A helical minibinder against an IclR family regulator

The starting design was a 66-residue minibinder with three helices, resting against a largely helical face of its target, an IclR family transcriptional regulator from Micrococcales. All structures and binding outcomes here were predictions drawn from a modeled interface, not measurements.

The target sequence: MANPAPPGRTTRRPGTTAAPKLPAAPGGAATPQAASVTSRALALLGTFDTEHSVQSLSSMARRAGLPVATAHRLAGDLVAWGGLEKLNGEYRVGQRIWRLGLLAPAQQNIAEVAAPFMQDVLFVTHNVVNLFILDGEEVLLVERMSGTGAGQPFRRVGARLPLHVSAAGKIMLAYGAKDLFSSAVQRLEPHTPRTITNPGLLAAEIERVRANGYATTEEEAGPDNYGLAVPVFLPNKQVVAALGIVTRGRPAPVGSVVPVLNIASRGIARRLGVEHLPR

The starting binder: MIIEGLSPEERRRLRRMLIALALRRYERYRRERRERGSRDPEPTALEELHEVFDPEDLRTLAEAAR

Predicted starting complex, target first:
Amino acid sequence: MANPAPPGRTTRRPGTTAAPKLPAAPGGAATPQAASVTSRALALLGTFDTEHSVQSLSSMARRAGLPVATAHRLAGDLVAWGGLEKLNGEYRVGQRIWRLGLLAPAQQNIAEVAAPFMQDVLFVTHNVVNLFILDGEEVLLVERMSGTGAGQPFRRVGARLPLHVSAAGKIMLAYGAKDLFSSAVQRLEPHTPRTITNPGLLAAEIERVRANGYATTEEEAGPDNYGLAVPVFLPNKQVVAALGIVTRGRPAPVGSVVPVLNIASRGIARRLGVEHLPR
Amino acid sequence: MIIEGLSPEERRRLRRMLIALALRRYERYRRERRERGSRDPEPTALEELHEVFDPEDLRTLAEAAR
């Protein structure tokens, strides 16, 4: 559940000690009653995700919890500003959002740094190559590379995955901030019969990741989906990304692929170190 | 070391992949160096390998080449 309540919403970073909020799941879900004009316009932008990259006005209004007339006026303002584009009666995220995103700091630039190394992994393994970063309590797919015959992707760039179902998520649990595990175990939703939904079993899995230096998944995010990932560390040992491959039908041969991923991962890290130096 | 547990076929596949990966990365390094137009003295091949790979990775590549 990424943004609005199913489909997702509500962000509740109360002053750190506040009790958590519980959104209502059914049709009686609470809606913001006194939201500012700005908050409501941002809510429209927040309705977009990988499954809703093009939307009608009525879809945006419904997903944002806004009356259609209100959504129409705010969408018009966003189109005039460049935050949305309207084409053939439908809306998509506008180029001004893309341009602003290019200015965001280092983690979004990591895809550019990583691309040549990801291409090397694709070339030698013939597997789809993914780069993920941590975004809040999920992993965000920031770059994906595949050959011409790969078929439909399991996920597209911009997709978010829970930490417990993805190899990249397990990397972040193993090497990231300690409170990530506490947060992750609050919602161990089953995605398949193989999803790890027991906190003790997840803790044991993460200990194995720490011991091995890589993470795997076997149909834990979806059927036929097998993941393998390694960390990308900065020189200070901070994990900044997970680099991995995905296969269909069977797990990747870890003994032969992990060394390839690790060499690529260290190449990315060296390039990030060079670009981080002031000039 | 992960290489020690591999079958002979797995070792051969790993060797081919590592050699191919190393060649691609080295060729990219050489191209980028030429495009910058550096006036520095040409590095030796050994110096170039250390500019491209961490020591740990050089050891892995060397083991694969045996």

The binder's first helix laid Met17, Leu18 and Leu21 on a hydrophobic patch formed by the target's Val124, Val260 and Ile263. Further along, its Arg24 and Arg28 formed salt bridges with the target's Asp120. On the other flank, binder residues Asp54, Glu56 and Asp57 met the target's Arg266 and Arg270, while the N-terminal loop lay over the target's Gly255 and Pro259. Each new design was compared with the best so far, the parent sequence.

The first design combined Leu14Ala and Ala20Glu in the first helix. Leu14 had packed on the target's Ser256 and Pro259, while Ala20 only grazed its Val124. The pair was predicted to be beneficial and was carried forward. Ala14 kept the Ser256 contact, Glu20 reached the target's Phe123 and Val124, and the binder's Leu18 settled onto Pro259. A smaller side chain may have let the helix sit closer, but neither edit could be credited alone.

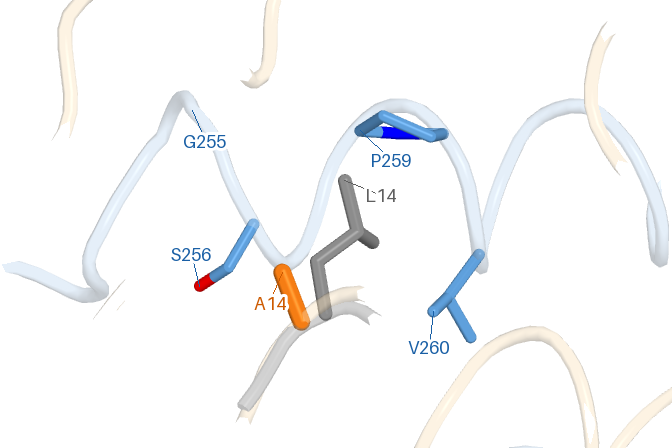
Leu14Ala beside the target's Ser256 and Pro259, with the old side chain gray, the new one orange and target residues blue. Dashes in these pictures mark polar contacts in a single prediction; the description keeps to bonds found in a majority of the models.

Next came Met17Gln, Asp54Pro and Glu56Leu. Met17 had lain against the target's Val124, Thr125, Ser256 and Val260, while Asp54 paired with its Arg270 and Glu56 with its Arg266. This design was predicted to be strongly deleterious and was dropped. Gln17 traded its packing for a hydrogen bond to the Val124 backbone, Pro54 made no lasting contact, and Leu56 merely leaned on Arg266. Lost hydrophobic packing and lost charge pairing could both have contributed.

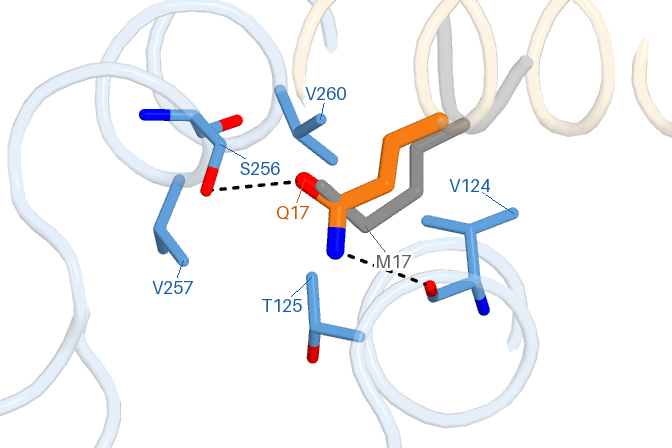
Met17Gln near the target's Val124, Thr125, Ser256 and Val260.

Arg25Met was tried alone. In the first helix, Arg25 had packed on the target's Phe117 and donated a hydrogen bond to the backbone of its Ile263. The edit was predicted to be beneficial, and it joined the parent sequence. Met25 gave up the hydrogen bond but packed on both residues. A flexible, uncharged side chain probably suited this greasy spot better than a charged one, which is costly to pull out of water.

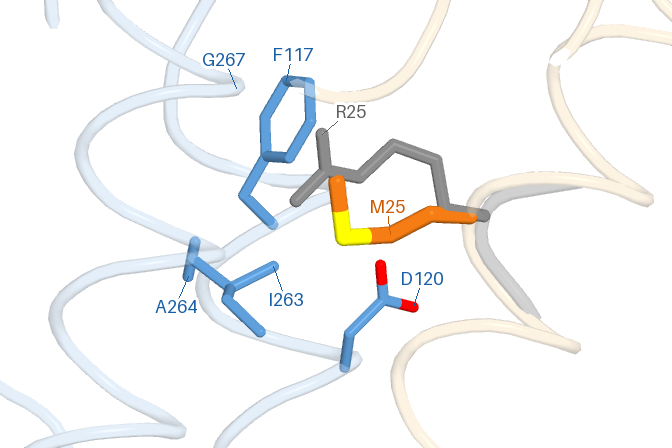
Arg25Met with the target's Phe117, Asp120 and Ile263.

The following design paired Met17Leu with Tyr26Leu. Met17 sat on the patch around the target's Val124 and Val260, whereas Tyr26 had no steady contact. The prediction was neutral, so the parent sequence stayed. Leu17 held the target's Val124, Ser256 and Val260 but not Thr125, and Leu26 remained clear of the interface. Leucine apparently supplied much the same hydrophobic surface as methionine.

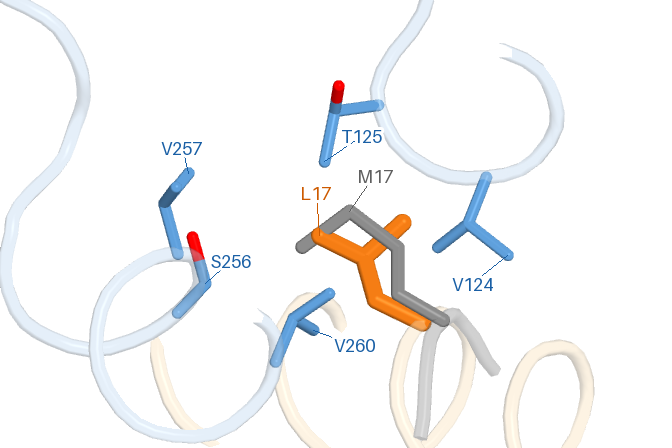
Met17Leu among the target's Val124, Thr125, Ser256 and Val260.

Met1Phe and Val52Gln were then made together. Met1, at the tip of the N-terminal loop, had touched the target's Pro259, and Val52, in the second helix, brushed its Arg270. Predicted to be deleterious, this design was set aside. Phe1 spread across the target's Tyr214, Val254, Gly255, Val258 and Pro259, while Gln52 still only brushed Arg270. The contacts did not explain the loss, and broader packing was evidently no guarantee of a better design.

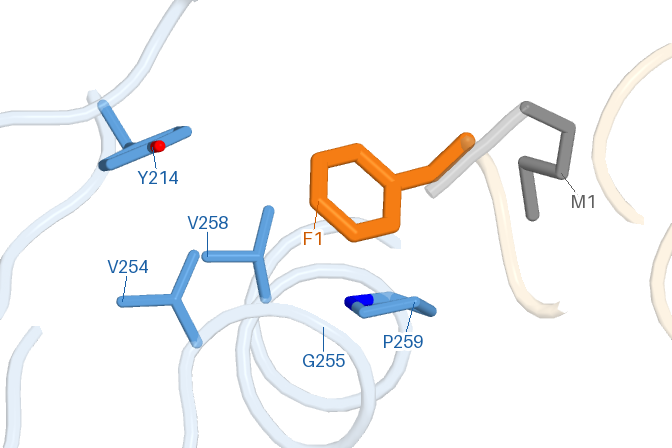
Met1Phe near the target's Tyr214, Val254, Gly255, Val258 and Pro259.

Leu21Tyr and Glu32Trp put aromatic rings on the first helix. Leu21 had nestled against the target's Asp120, Val260 and Ile263, and Glu32 had formed a salt bridge with its Arg271. The combination was predicted to be highly deleterious and was not kept. Tyr21 reached further, to the target's Val121, Val124 and Ala264, and hydrogen bonded to the Phe117 backbone. Trp32 found no stable partner. The tyrosine may have crowded the center of the interface, the lost salt bridge may have mattered, or both.

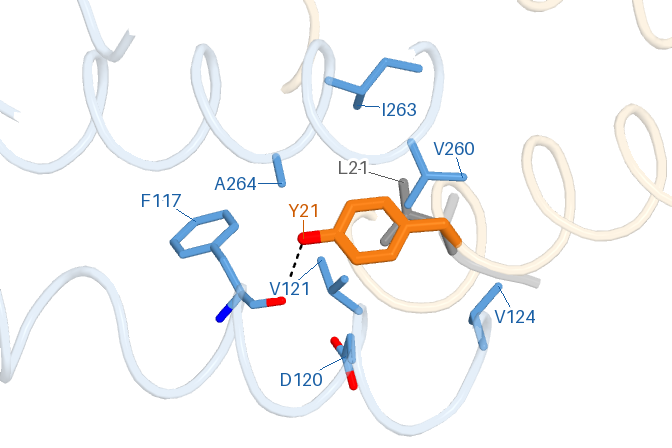
Leu21Tyr surrounded by the target's Phe117, Asp120, Val124, Val260 and Ile263.

Another design carried Met25Glu and Glu51Arg. Met25 had packed on the target's Phe117 and Ile263, and the backbone of Glu51, in the second helix, had hydrogen bonded to its Arg270. The predicted effect was severely deleterious, and both edits were discarded. Glu25 lost Ile263 and brought a negative charge close to the target's Asp120, while Arg51 hardly met Arg270. Each edit plausibly set like charges against each other, and position 25 again seemed a poor home for a charge.

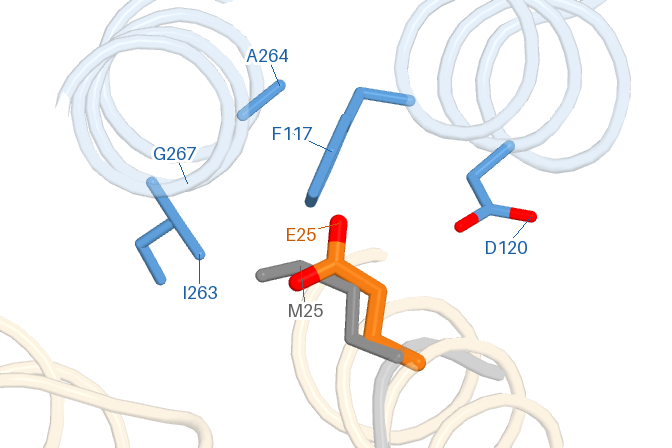
Met25Glu beside the target's Phe117, Asp120 and Ile263.

Met17Leu then appeared by itself, replacing the methionine that rested on the target's Val124, Thr125, Ser256 and Val260. It was predicted to be neutral and was not adopted. The leucine again kept all of these but Thr125. This supported the idea that either hydrophobic residue would serve, and implied that Tyr26Leu had made little difference earlier.

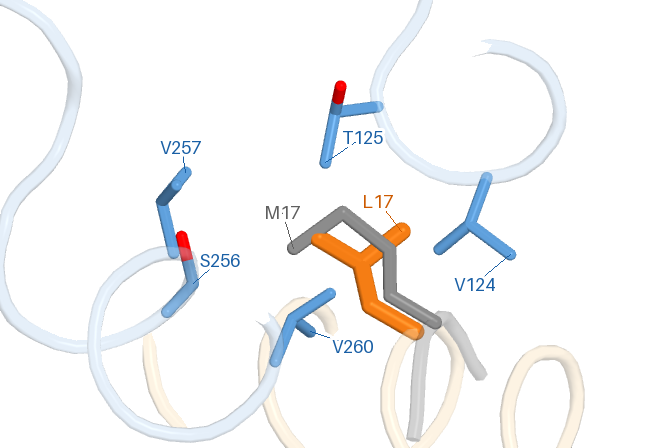
Met17Leu with the target's Val124, Thr125, Ser256 and Val260.

The next design combined Met17Leu, Tyr26Leu and Pro55Glu. Of the old residues, only Met17 touched the target steadily, on the patch around Val124, and Pro55 stood at the start of the third helix. This set was predicted to be beneficial, and all three edits entered the parent sequence. Leu17 packed as before, and neither Leu26 nor Glu55 made a steady contact. Since the other two edits had been neutral together, the gain pointed to Pro55Glu, at least in their company. No direct contact accounted for it, but the glutamate may have adjusted the helix or added long-range attraction to the target's arginines.

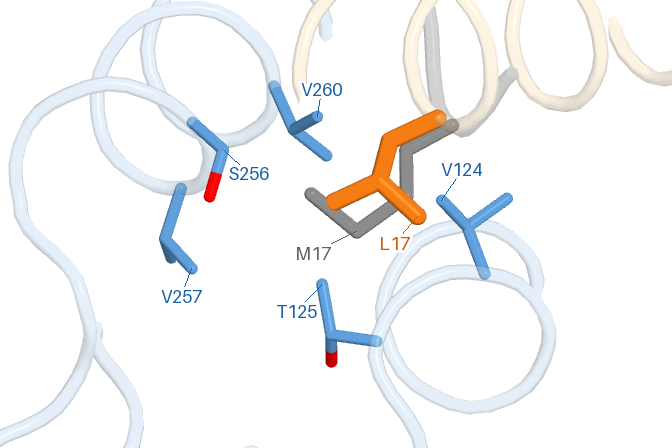
Met17Leu against the target's Val124, Ser256 and Val260.

Arg13His and Met25Leu followed, both in the first helix. Arg13 had packed on and hydrogen bonded to the target's Ser256, and Met25 had spanned its Phe117 and Ile263. The pair came out neutral in the prediction and was left behind. His13 kept only the packing, and Leu25 touched only Phe117. The hydrogen bond seemed dispensable, and leucine presumably preserved the uncharged, hydrophobic character that suited position 25.

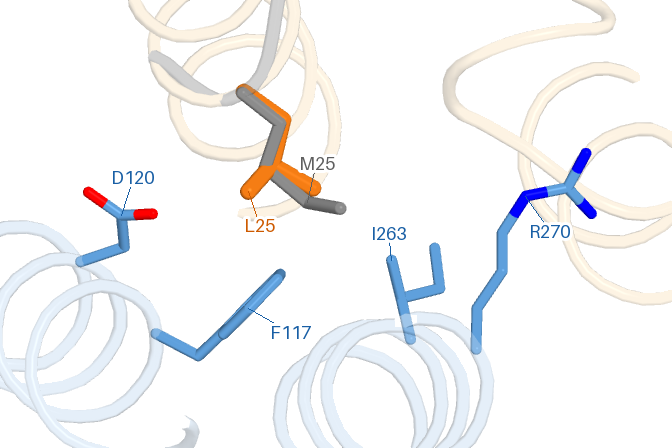
Met25Leu near the target's Phe117 and Ile263.

Arg13Ile and Arg28Phe replaced a pair of binder arginines. Arg13 had bonded to the target's Ser256, while Arg28 packed on its Pro116 and paired with its Asp120, despite lying near its Arg271. These edits were predicted to be strongly deleterious and were rejected. Ile13 still packed on Ser256, and Phe28 lay against Pro116 and Arg271 with no salt bridge. Because position 13 had just tolerated losing its hydrogen bond, the broken pairing with Asp120 was the likelier cause, though it was not isolated.

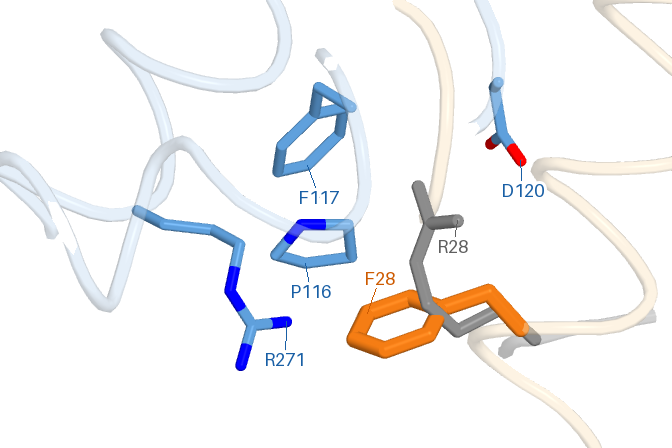
Arg28Phe among the target's Pro116, Phe117, Asp120 and Arg271.

Asp57Glu lengthened a side chain in the third helix by one carbon. Asp57 had packed on the target's Ile263 and bridged both its Arg266 and Arg270. This single edit was predicted to be deleterious, so the aspartate stayed. Glu57 retained the salt bridge to Arg270 but only packed against Arg266, and the binder's Glu56 also lost its bridge to Arg266. With the charge unchanged, the shorter side chain probably positioned its carboxylate better between the arginines.

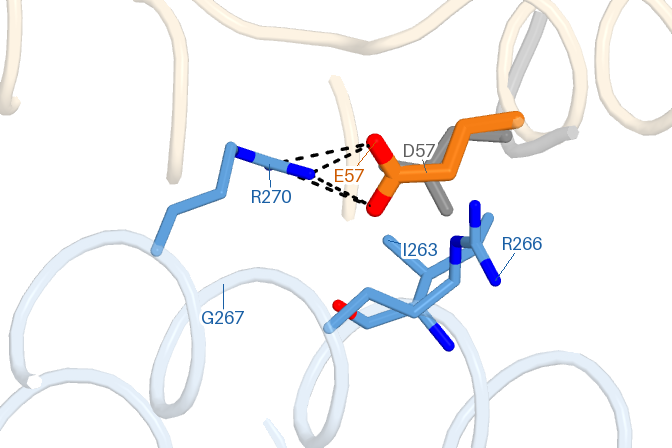
Asp57Glu with the target's Ile263, Arg266 and Arg270.

Then came Arg28Ala, Glu32Asp and Asp54Glu. Arg28 had paired with the target's Asp120, Glu32 with its Arg271, and Asp54, in the loop before the third helix, with its Arg266 and Arg270. A large deleterious effect was predicted, and the parent sequence was retained. Ala28 fell out of contact, Asp32 kept its salt bridge, and Glu54 bridged only Arg270. Blame could not be divided, but the result echoed both the earlier removal of Arg28 and the lengthening of Asp57.

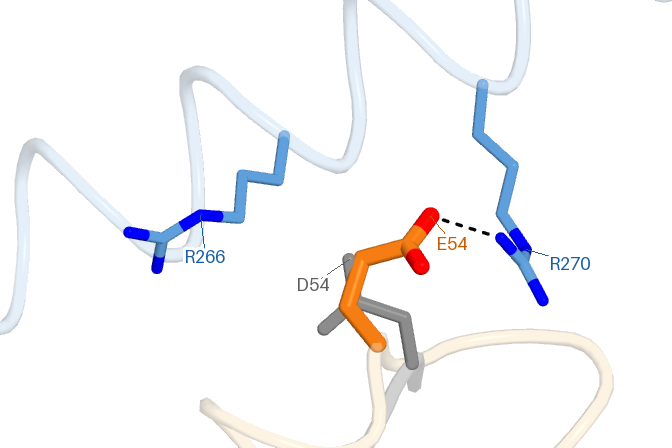
Asp54Glu beside the target's Arg266 and Arg270.

Leu46Asp changed a residue of the second helix that had no regular contact with the target. The edit was predicted to be neutral and was not taken forward. Asp46 likewise stayed out of the interface, which probably explained why so sharp a change in chemistry mattered so little.

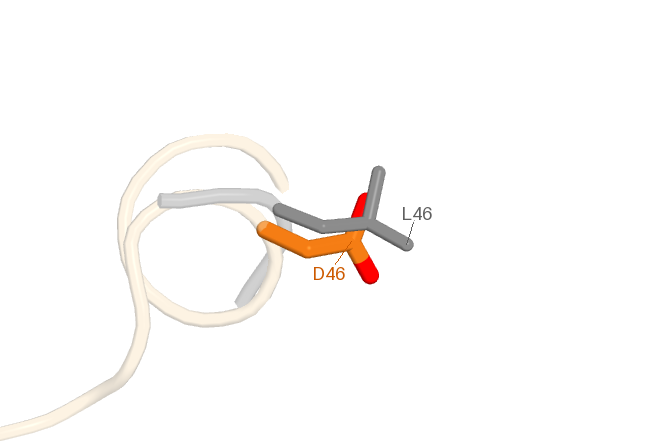
Leu46Asp, with no target residue close enough to be drawn.

A further design brought together Ile2Phe, Arg13Thr and Glu56Gln. Ile2 had covered the target's Val254, Gly255 and Pro259, Arg13 had bonded to its Ser256, and Glu56 had paired with its Arg266. Their predicted effect was neutral, leaving the parent sequence as it was. Phe2 exchanged Val254 for the target's Val258, while Thr13 and Gln56 kept their packing but lost their polar bonds. Unless opposing effects canceled, these positions were tolerant, perhaps because the binder's Asp54 and Asp57 could still satisfy Arg266.

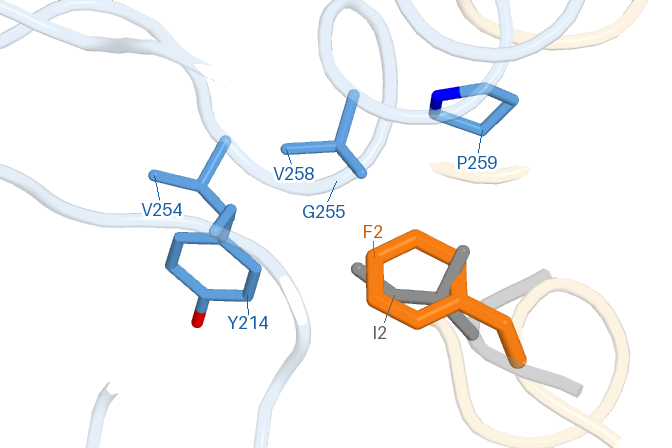
Ile2Phe over the target's Val254, Gly255, Val258 and Pro259.

Glu20Asp shortened a first-helix residue that by now only skimmed the target's Val124. It too was predicted to be neutral and was not kept. Asp20 made the same glancing contact, suggesting that side-chain length mattered little at this edge.

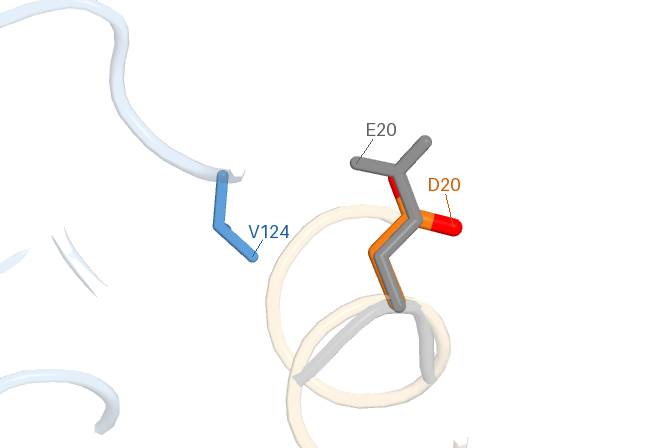
Glu20Asp near the target's Val124.

The best design overall was therefore the one that introduced Pro55Glu, and it also carried Leu14Ala, Met17Leu, Ala20Glu, Arg25Met and Tyr26Leu. It was predicted to be far better than the start, with a confidently modeled interface.

Its sequence: MIIEGLSPEERRRARRLLIELALRMLERYRRERRERGSRDPEPTALEELHEVFDEEDLRTLAEAAR

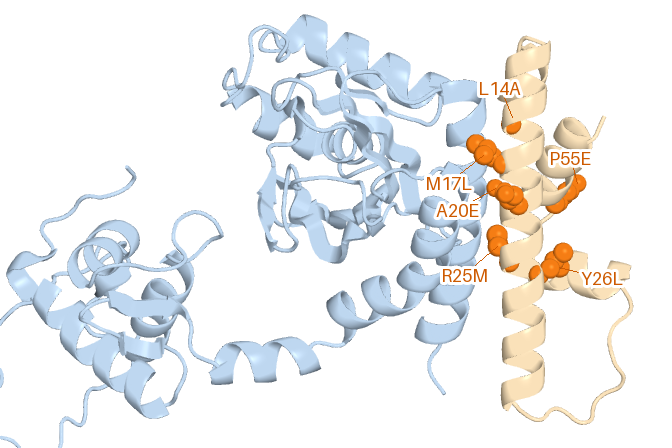
The final complex, with the target pale blue, the binder pale orange and side chains that differ from the start as orange spheres.

The predictions favored a hydrophobic center with charged flanks. Binder positions 17, 18, 21 and 25 covered the target's Phe117, Val124, Val260 and Ile263, with leucine or methionine suiting 17 and 25, and leucine retained at 18 and 21. On the flanks, the preferred designs kept Arg24 and Arg28 against the target's Asp120, an acid at 32 against its Arg271, and short aspartates at 54 and 57 against its Arg266 and Arg270. They also carried Glu55 nearby, and Ala14 together with Glu20. Binder positions 2, 13, 26, 46 and 56 appeared more forgiving.

The predictions argued against a charge at position 25 and against lengthening Asp57. With less certainty, since the edits came in groups, they also disfavored removing Arg28, replacing Asp54, or placing a polar residue at 17 or a bulky ring at 21.